# Mutating an antibody Fv against a Lachnospiraceae HMA domain-containing protein

Target sequence: MVSDSGDITFHKGDKLHIVIDGMMCGMCESHIKDAIRKAVPEAKDVTASHESGEAGFTMAEEENREVLIGKLHAAIDPLGYRIIGDIGVKH

Starting Fv, numbered sequentially along each chain: VH: QVQLQQSGSEMARPGASVKLPCKASGDSFNVYAIHWVKQRHGHGPEWIGNIYPFTEITNYAEKFKNKVTLTVDRSSRTVYMHLSRLTSEDSAVYYCTRRDNGGVLGYWGQGTSLTVSS VL: DILMTQTPLSLPVSLGDQASISCRSSQNLLSFFRFTYLEWYLQRPGQSPKLLIYKVSNRASGVPDRFSGSGSGTDFTLKISRVEAEDLGIYYCFQEFGGTGTFGGGTKLEIK

Backbone model:
Amino acid sequence: MVSDSGDITFHKGDKLHIVIDGMMCGMCESHIKDAIRKAVPEAKDVTASHESGEAGFTMAEEENREVLIGKLHAAIDPLGYRIIGDIGVKH
Amino acid sequence: QVQLQQSGSEMARPGASVKLPCKASGDSFNVYAIHWVKQRHGHGPEWIGNIYPFTEITNYAEKFKNKVTLTVDRSSRTVYMHLSRLTSEDSAVYYCTRRDNGGVLGYWGQGTSLTVSS
Amino acid sequence: DILMTQTPLSLPVSLGDQASISCRSSQNLLSFFRFTYLEWYLQRPGQSPKLLIYKVSNRASGVPDRFSGSGSGTDFTLKISRVEAEDLGIYYCFQEFGGTGTFGGGTKLEIK
């Protein structure tokens, strides 16, 4: 288990783990990382891997769980990717 | 449990405007876009546009950019589709729909039947 | 905008027949991705559309294995190996490439 799914808040320092369907190459990784930075300008250590189908970043500030996930969907979905499952905190 | 509740019927006169609600129950209101689909009697569905409830970012099909405006009232968990300058061509059933966490349009409202007549 | 063209518009069949429905897009849906978010829906009278197939070939939960999807690029096909009465209705393809969506014009599957 990657996160405490009962917590309504992502906390400063939380390492988020995002499963993304549709990433097929290094260019896709750059698109996903740019989208994350646009949606969460304060995000640290932004990563994306088409081989694992995962992206992630470290929270620089506290934020409401649904608000943050909604920002990510609004930035990523129009590019043709799909965020799959819940977004969790990696410990 | 996610449900999308729409009004059953709406009546309007040509030239008027109407505001169609889609009230979401269940979790994740701020997460997923609400999409809207038009279906005239005897015709196939047409994708109108969507809105992301928290950011209020909207996307519209070209055909609907000057006809439709999507808005949200987050406190009531309701998305509204505003239709302007109504004509008989706007008479249709309008569905709201949302993707599930598997990435598919798995939640559909029952549709609102709009009748535009004099 | 991407146009989705379905053929045939009407497909009369006998129960037990195989049925094949084509959907063609005005643009290649695979230029930068291995996966294409191309979906198939069935709409029965008085109901909202119901998802059958997603990502070209994946059956949605509860969809019988007699339904199959295939295709790539601009050309996509839905097949029903043995049509049953519950399969009657109008079939639509759908894509949401680039953030806006388009439905095909529909194919009515009906008993002759």

All structures and binding effects described here were predicted by computation, and none is an experimental observation.

## Heavy-chain Y52D + R99Y + G102S + light-chain F32L

In the parent sequence, meaning the best design so far, heavy-chain Y52 packed against target H73 and A74, R99 against target R82, and G102 grazed target I84. Light-chain F32 rested on target M27. Computed binding went down sharply. The mutant had no reliable pose, and no single mutation could be blamed.

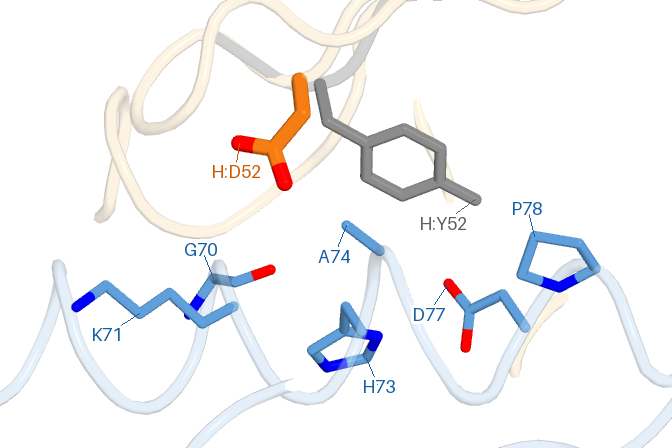
Heavy-chain Y52D overlaid on the parent pose near target H73, A74 and D77, with the old side chain gray, the new one orange and target residues blue. Throughout, dashed lines are the polar contacts of just the one model drawn; a bond that most other predictions lack is treated as absent in the text.

## Light-chain R34S

R34, in CDR-L1, only brushed target M24. Computed binding stayed about level, and the parent was kept. Serine packed against M24 and light-chain F33 reached target H31, while light-chain Y37 lost its hydrogen bond to the target D21 backbone. These changes may have offset one another.

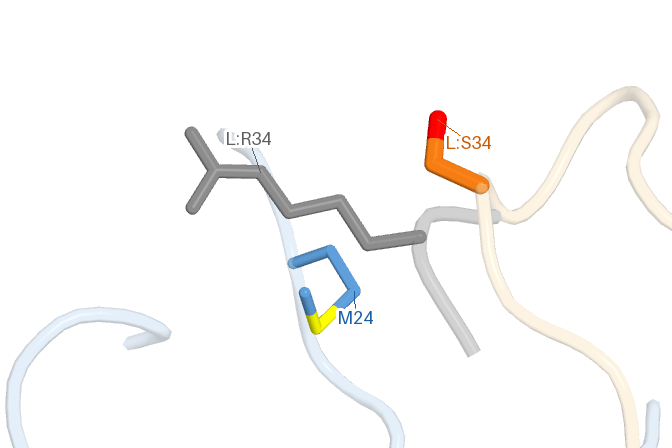
Light-chain R34S beside target M24, with the parent overlaid on the new pose.

## Heavy-chain R99Y

R99, in CDR-H3, packed against target R82 despite their shared positive charge. With tyrosine there, computed binding went down. Y99 hardly reached R82, and despite some gains elsewhere, heavy-chain V31 lost target H73 and light-chain F32 lost target M27. Arginine's packing may have been worth more than its repulsion cost.

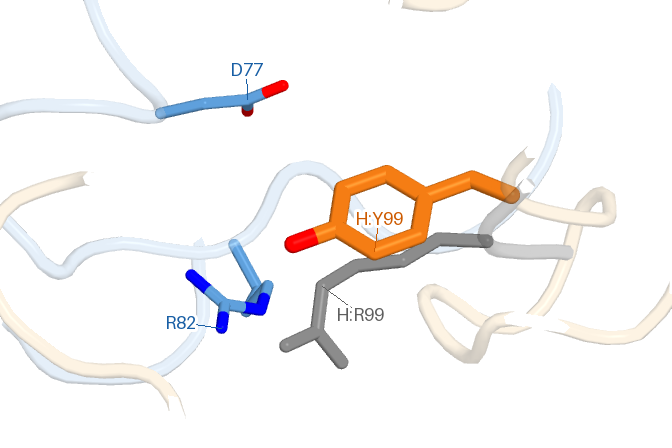
Heavy-chain R99Y with target D77 and R82.

## Heavy-chain Y52F + G103S

Y52 lay against target H73 and A74, and G103 skimmed target R82 and I84. This pair sent computed binding far down, with no dependable pose. The tyrosine hydroxyl may have mattered, or serine may have crowded CDR-H3; the mutant could not distinguish the two.

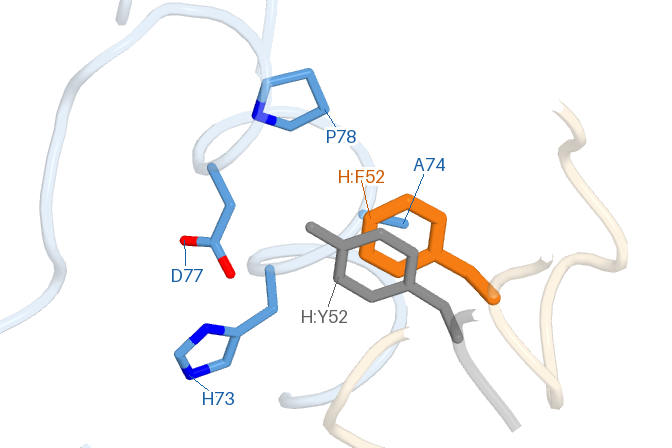
Heavy-chain Y52F with target H73, A74, D77 and P78.

## Light-chain Y37R

Y37, in CDR-L1, hydrogen-bonded to the side chain and backbone of target D21 and packed against D21, G80 and R82. Computed binding went down steeply, and the pose became uncertain. Although arginine might have paired with D21, it probably brought an unwelcome positive charge close to R82.

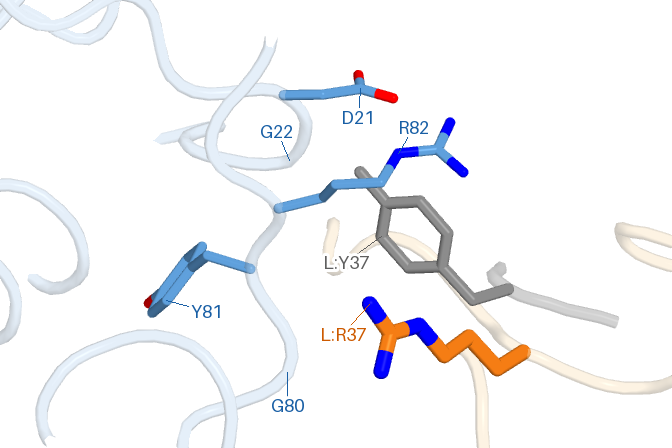
Light-chain Y37R among target D21, G80 and R82.

## Heavy-chain Y32L + Y52L + light-chain R34L + G98R

Both heavy-chain tyrosines touched target H73, and Y52 also covered A74. Light-chain R34 and G98 just reached target M24 and P78, respectively. Computed binding went down heavily, and no trustworthy pose emerged. Removing both rings from H73 was a plausible cause, though the light-chain mutations may have contributed.

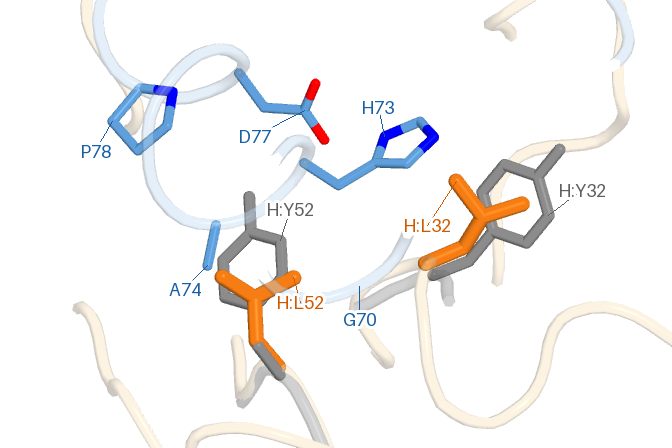
Heavy-chain Y32L and Y52L overlaid on the parent pose near target H73 and A74.

## Heavy-chain Y52E

Here the CDR-H2 tyrosine over target H73 and A74 was changed alone. Computed binding went down, and the mutant could not be placed with confidence. Glutamate lacks a flat packing surface and would put negative charge near target D77, so it probably suited this helix poorly.

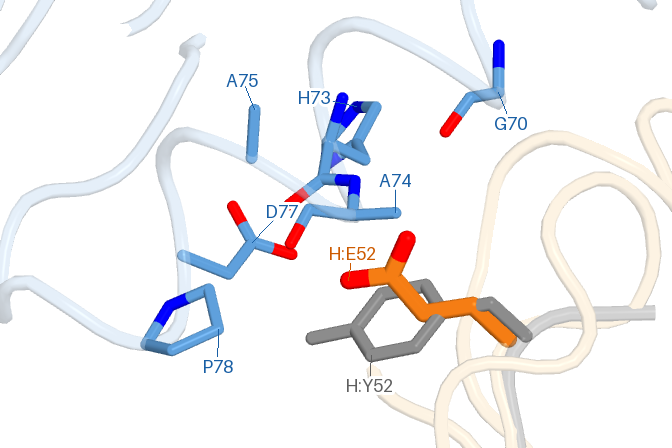
Heavy-chain Y52E overlaid on the parent pose near target H73, A74 and D77.

## Heavy-chain D27S + N30W + light-chain Y37N + G99F

Heavy-chain D27 grazed target E66, and N30 packed against it. Light-chain Y37 held target D21, while G99 made a backbone-to-backbone hydrogen bond with target P78. The mutant's computed binding went far down. With no reliable pose, crowding by the new aromatic rings and loss of the Y37 contacts both remained possible explanations.

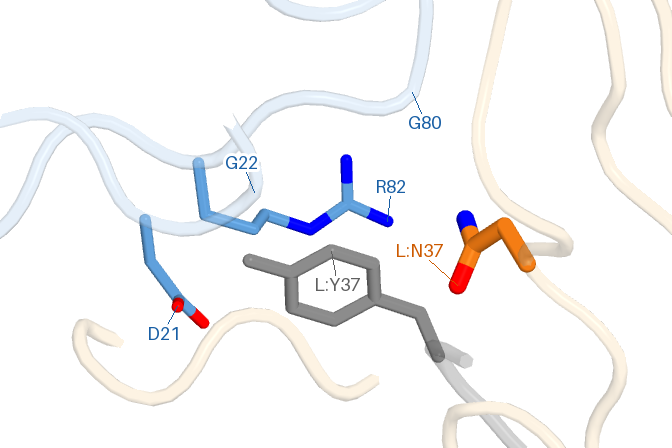
Light-chain Y37N with target D21, G80 and R82.

## Heavy-chain T55V + light-chain K55Y

Heavy-chain T55 packed against target K71 and A74, and light-chain K55 formed a salt bridge with target D21. Computed binding went down sharply, leaving the pose unresolved. Tyrosine cannot supply lysine's charge, making the salt bridge a likely loss, but valine's effect was not isolated.

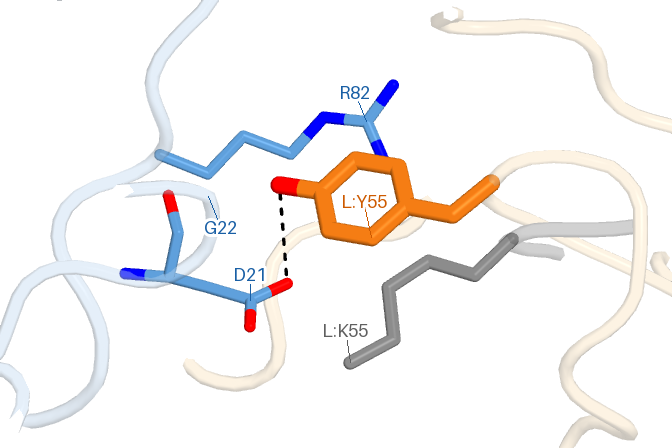
Light-chain K55Y near target D21 and R82.

## Heavy-chain N30L

N30, in CDR-H1, sat against E66 on a target helix. Computed binding went up greatly, and this mutant became the parent sequence. Leucine still packed against E66, and light-chain R34 gained a hydrogen bond to the target L79 backbone. Leucine may have fitted the nonpolar stem of E66 better, although the contacts did not fully explain so large a gain.

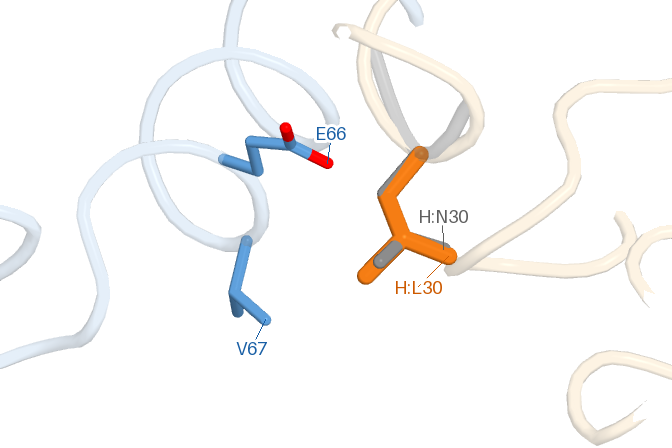
Heavy-chain N30L beside target E66 and V67.

## Heavy-chain L30E + G102D + light-chain F33I + R34S

Heavy-chain L30 touched target E66, and G102 brushed target I84. Light-chain F33 packed against target H31, and R34 bonded to the target L79 backbone. Together the mutations drove computed binding far down, with no credible pose. E30 may have repelled E66, and serine was probably too short for the L79 bond, but neither effect was isolated.

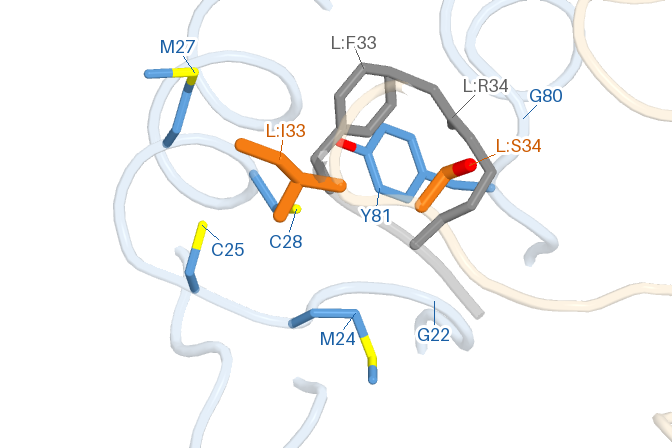
Light-chain F33I and R34S near target M24, C28 and Y81.

## Heavy-chain F54Y + D100N + light-chain F35N + Y37L

Heavy-chain F54 packed against target V67 and K71, while D100 had no consistent target contact. Light-chain F35 covered target G22 and M24, and Y37 hydrogen-bonded to D21 and touched R82. Computed binding went up, and all four mutations were carried forward.

Y54 kept the same partners, and N100 still made no lasting contact. N35 now hydrogen-bonded to D21, while L37 packed against G80 and R82. Asparagine apparently took over the tyrosine's polar role, which may explain why position 37 could change here, though credit belonged to the whole set.

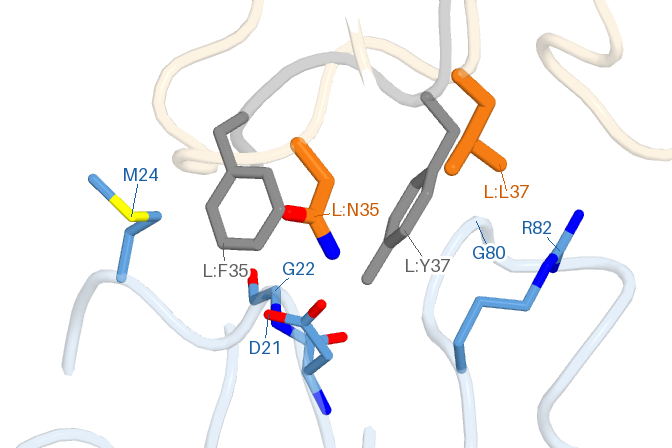
Light-chain F35N and Y37L with target D21, G22, G80 and R82.

## Heavy-chain T55G + R99K + N101Q + light-chain E96D

Heavy-chain T55 touched target K71 and A74, R99 lay near target R82, and N101 shared a backbone hydrogen bond with target G85. Light-chain E96 formed a salt bridge with R82. Computed binding went down by a wide margin.

K99 remained near R82, and D96 kept the salt bridge. However, G55 lost contact with the helix, and Q101 traded the G85 backbone bond for a hydrogen bond to target D86. Either loss may have outweighed the new contacts.

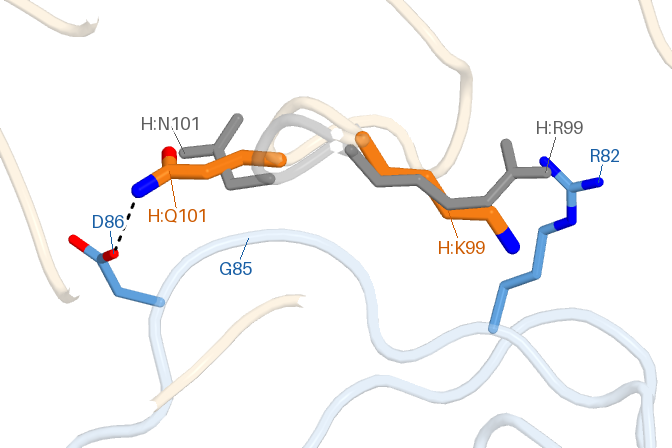
Heavy-chain N101Q and R99K with target R82, G85 and D86.

## Heavy-chain I57L + light-chain F33G

Heavy-chain I57 scarcely reached target A74, and light-chain F33 now only skimmed target G22, M24, C28 and L79. Computed binding went up, making this the new parent sequence. L57 packed against A74, G33 lay lightly along target residues including G22 to C25, and light-chain R34 gained packing against target Y81. Leucine's shape may have suited the helix, or removing the ring may have let CDR-L1 settle.

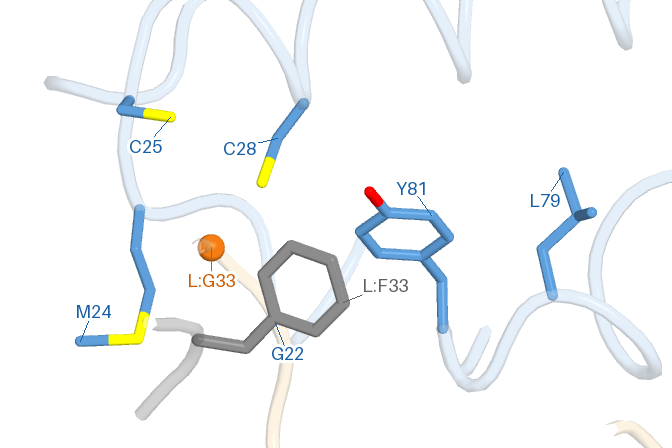
Light-chain F33G near target G22, M24, C25, C28 and Y81.

## Light-chain G99S

G99, in CDR-L3, hydrogen-bonded through its backbone to target P78. Computed binding was essentially unchanged, so glycine stayed. Serine packed against P78 in place of that bond, while light-chain N35 lost its packing and backbone hydrogen bond with target D21. The small side chain seemed tolerated but offered no net benefit.

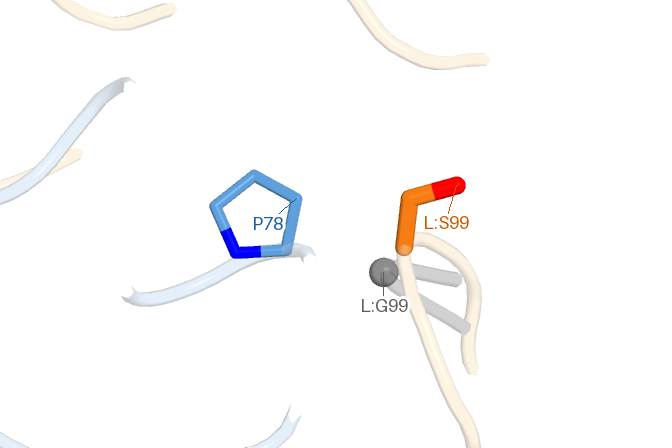
Light-chain G99S beside target P78.

## The final design and what the target favors

The best design carried heavy-chain N30L + F54Y + I57L + D100N and light-chain F33G + F35N + Y37L. Its computed binding was far above that of the starting Fv, and its interface was predicted with confidence.

Final sequence: VH: QVQLQQSGSEMARPGASVKLPCKASGDSFLVYAIHWVKQRHGHGPEWIGNIYPYTELTNYAEKFKNKVTLTVDRSSRTVYMHLSRLTSEDSAVYYCTRRNNGGVLGYWGQGTSLTVSS VL: DILMTQTPLSLPVSLGDQASISCRSSQNLLSFGRNTLLEWYLQRPGQSPKLLIYKVSNRASGVPDRFSGSGSGTDFTLKISRVEAEDLGIYYCFQEFGGTGTFGGGTKLEIK

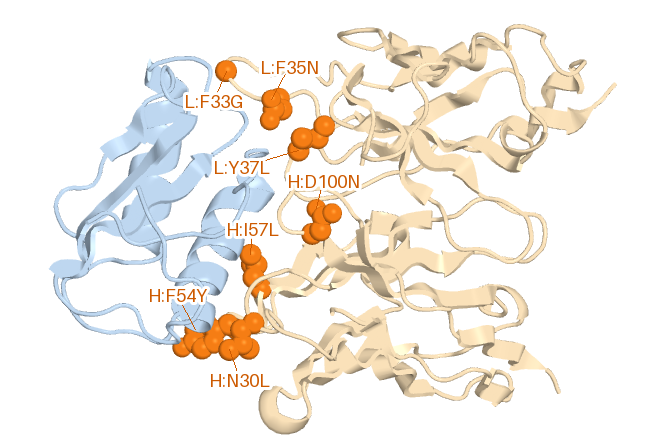
The final complex, with the target pale blue, the binder pale orange and mutated side chains as orange spheres.

Along the target helix from E66 to P78, the predictions favored nonpolar and aromatic packing from the heavy chain. L30 against E66 gave the only gain traced to a single mutation. V31 and Y32 met H73, Y52 covered H73, A74, D77 and P78, Y54 met V67 and K71, and T55 and L57 touched A74.

At the target loops, the predictions favored polar partners. Target D21 took hydrogen bonds from light-chain N35 and a salt bridge from K55, while target R82 paired with light-chain E96. Light-chain R34 and G99 and heavy-chain N101 bonded to the target backbone at L79, P78 and G85, respectively. Nearby, light-chain F32 packed against target C25 and M27, and L37 against G80.

The predictions most directly disfavored arginine at light-chain 37, glutamate at heavy-chain 52 and tyrosine at heavy-chain 99. Every replacement of heavy-chain Y52 or T55, or of light-chain K55, also came with lower computed binding, though mostly in combinations that left the cause uncertain.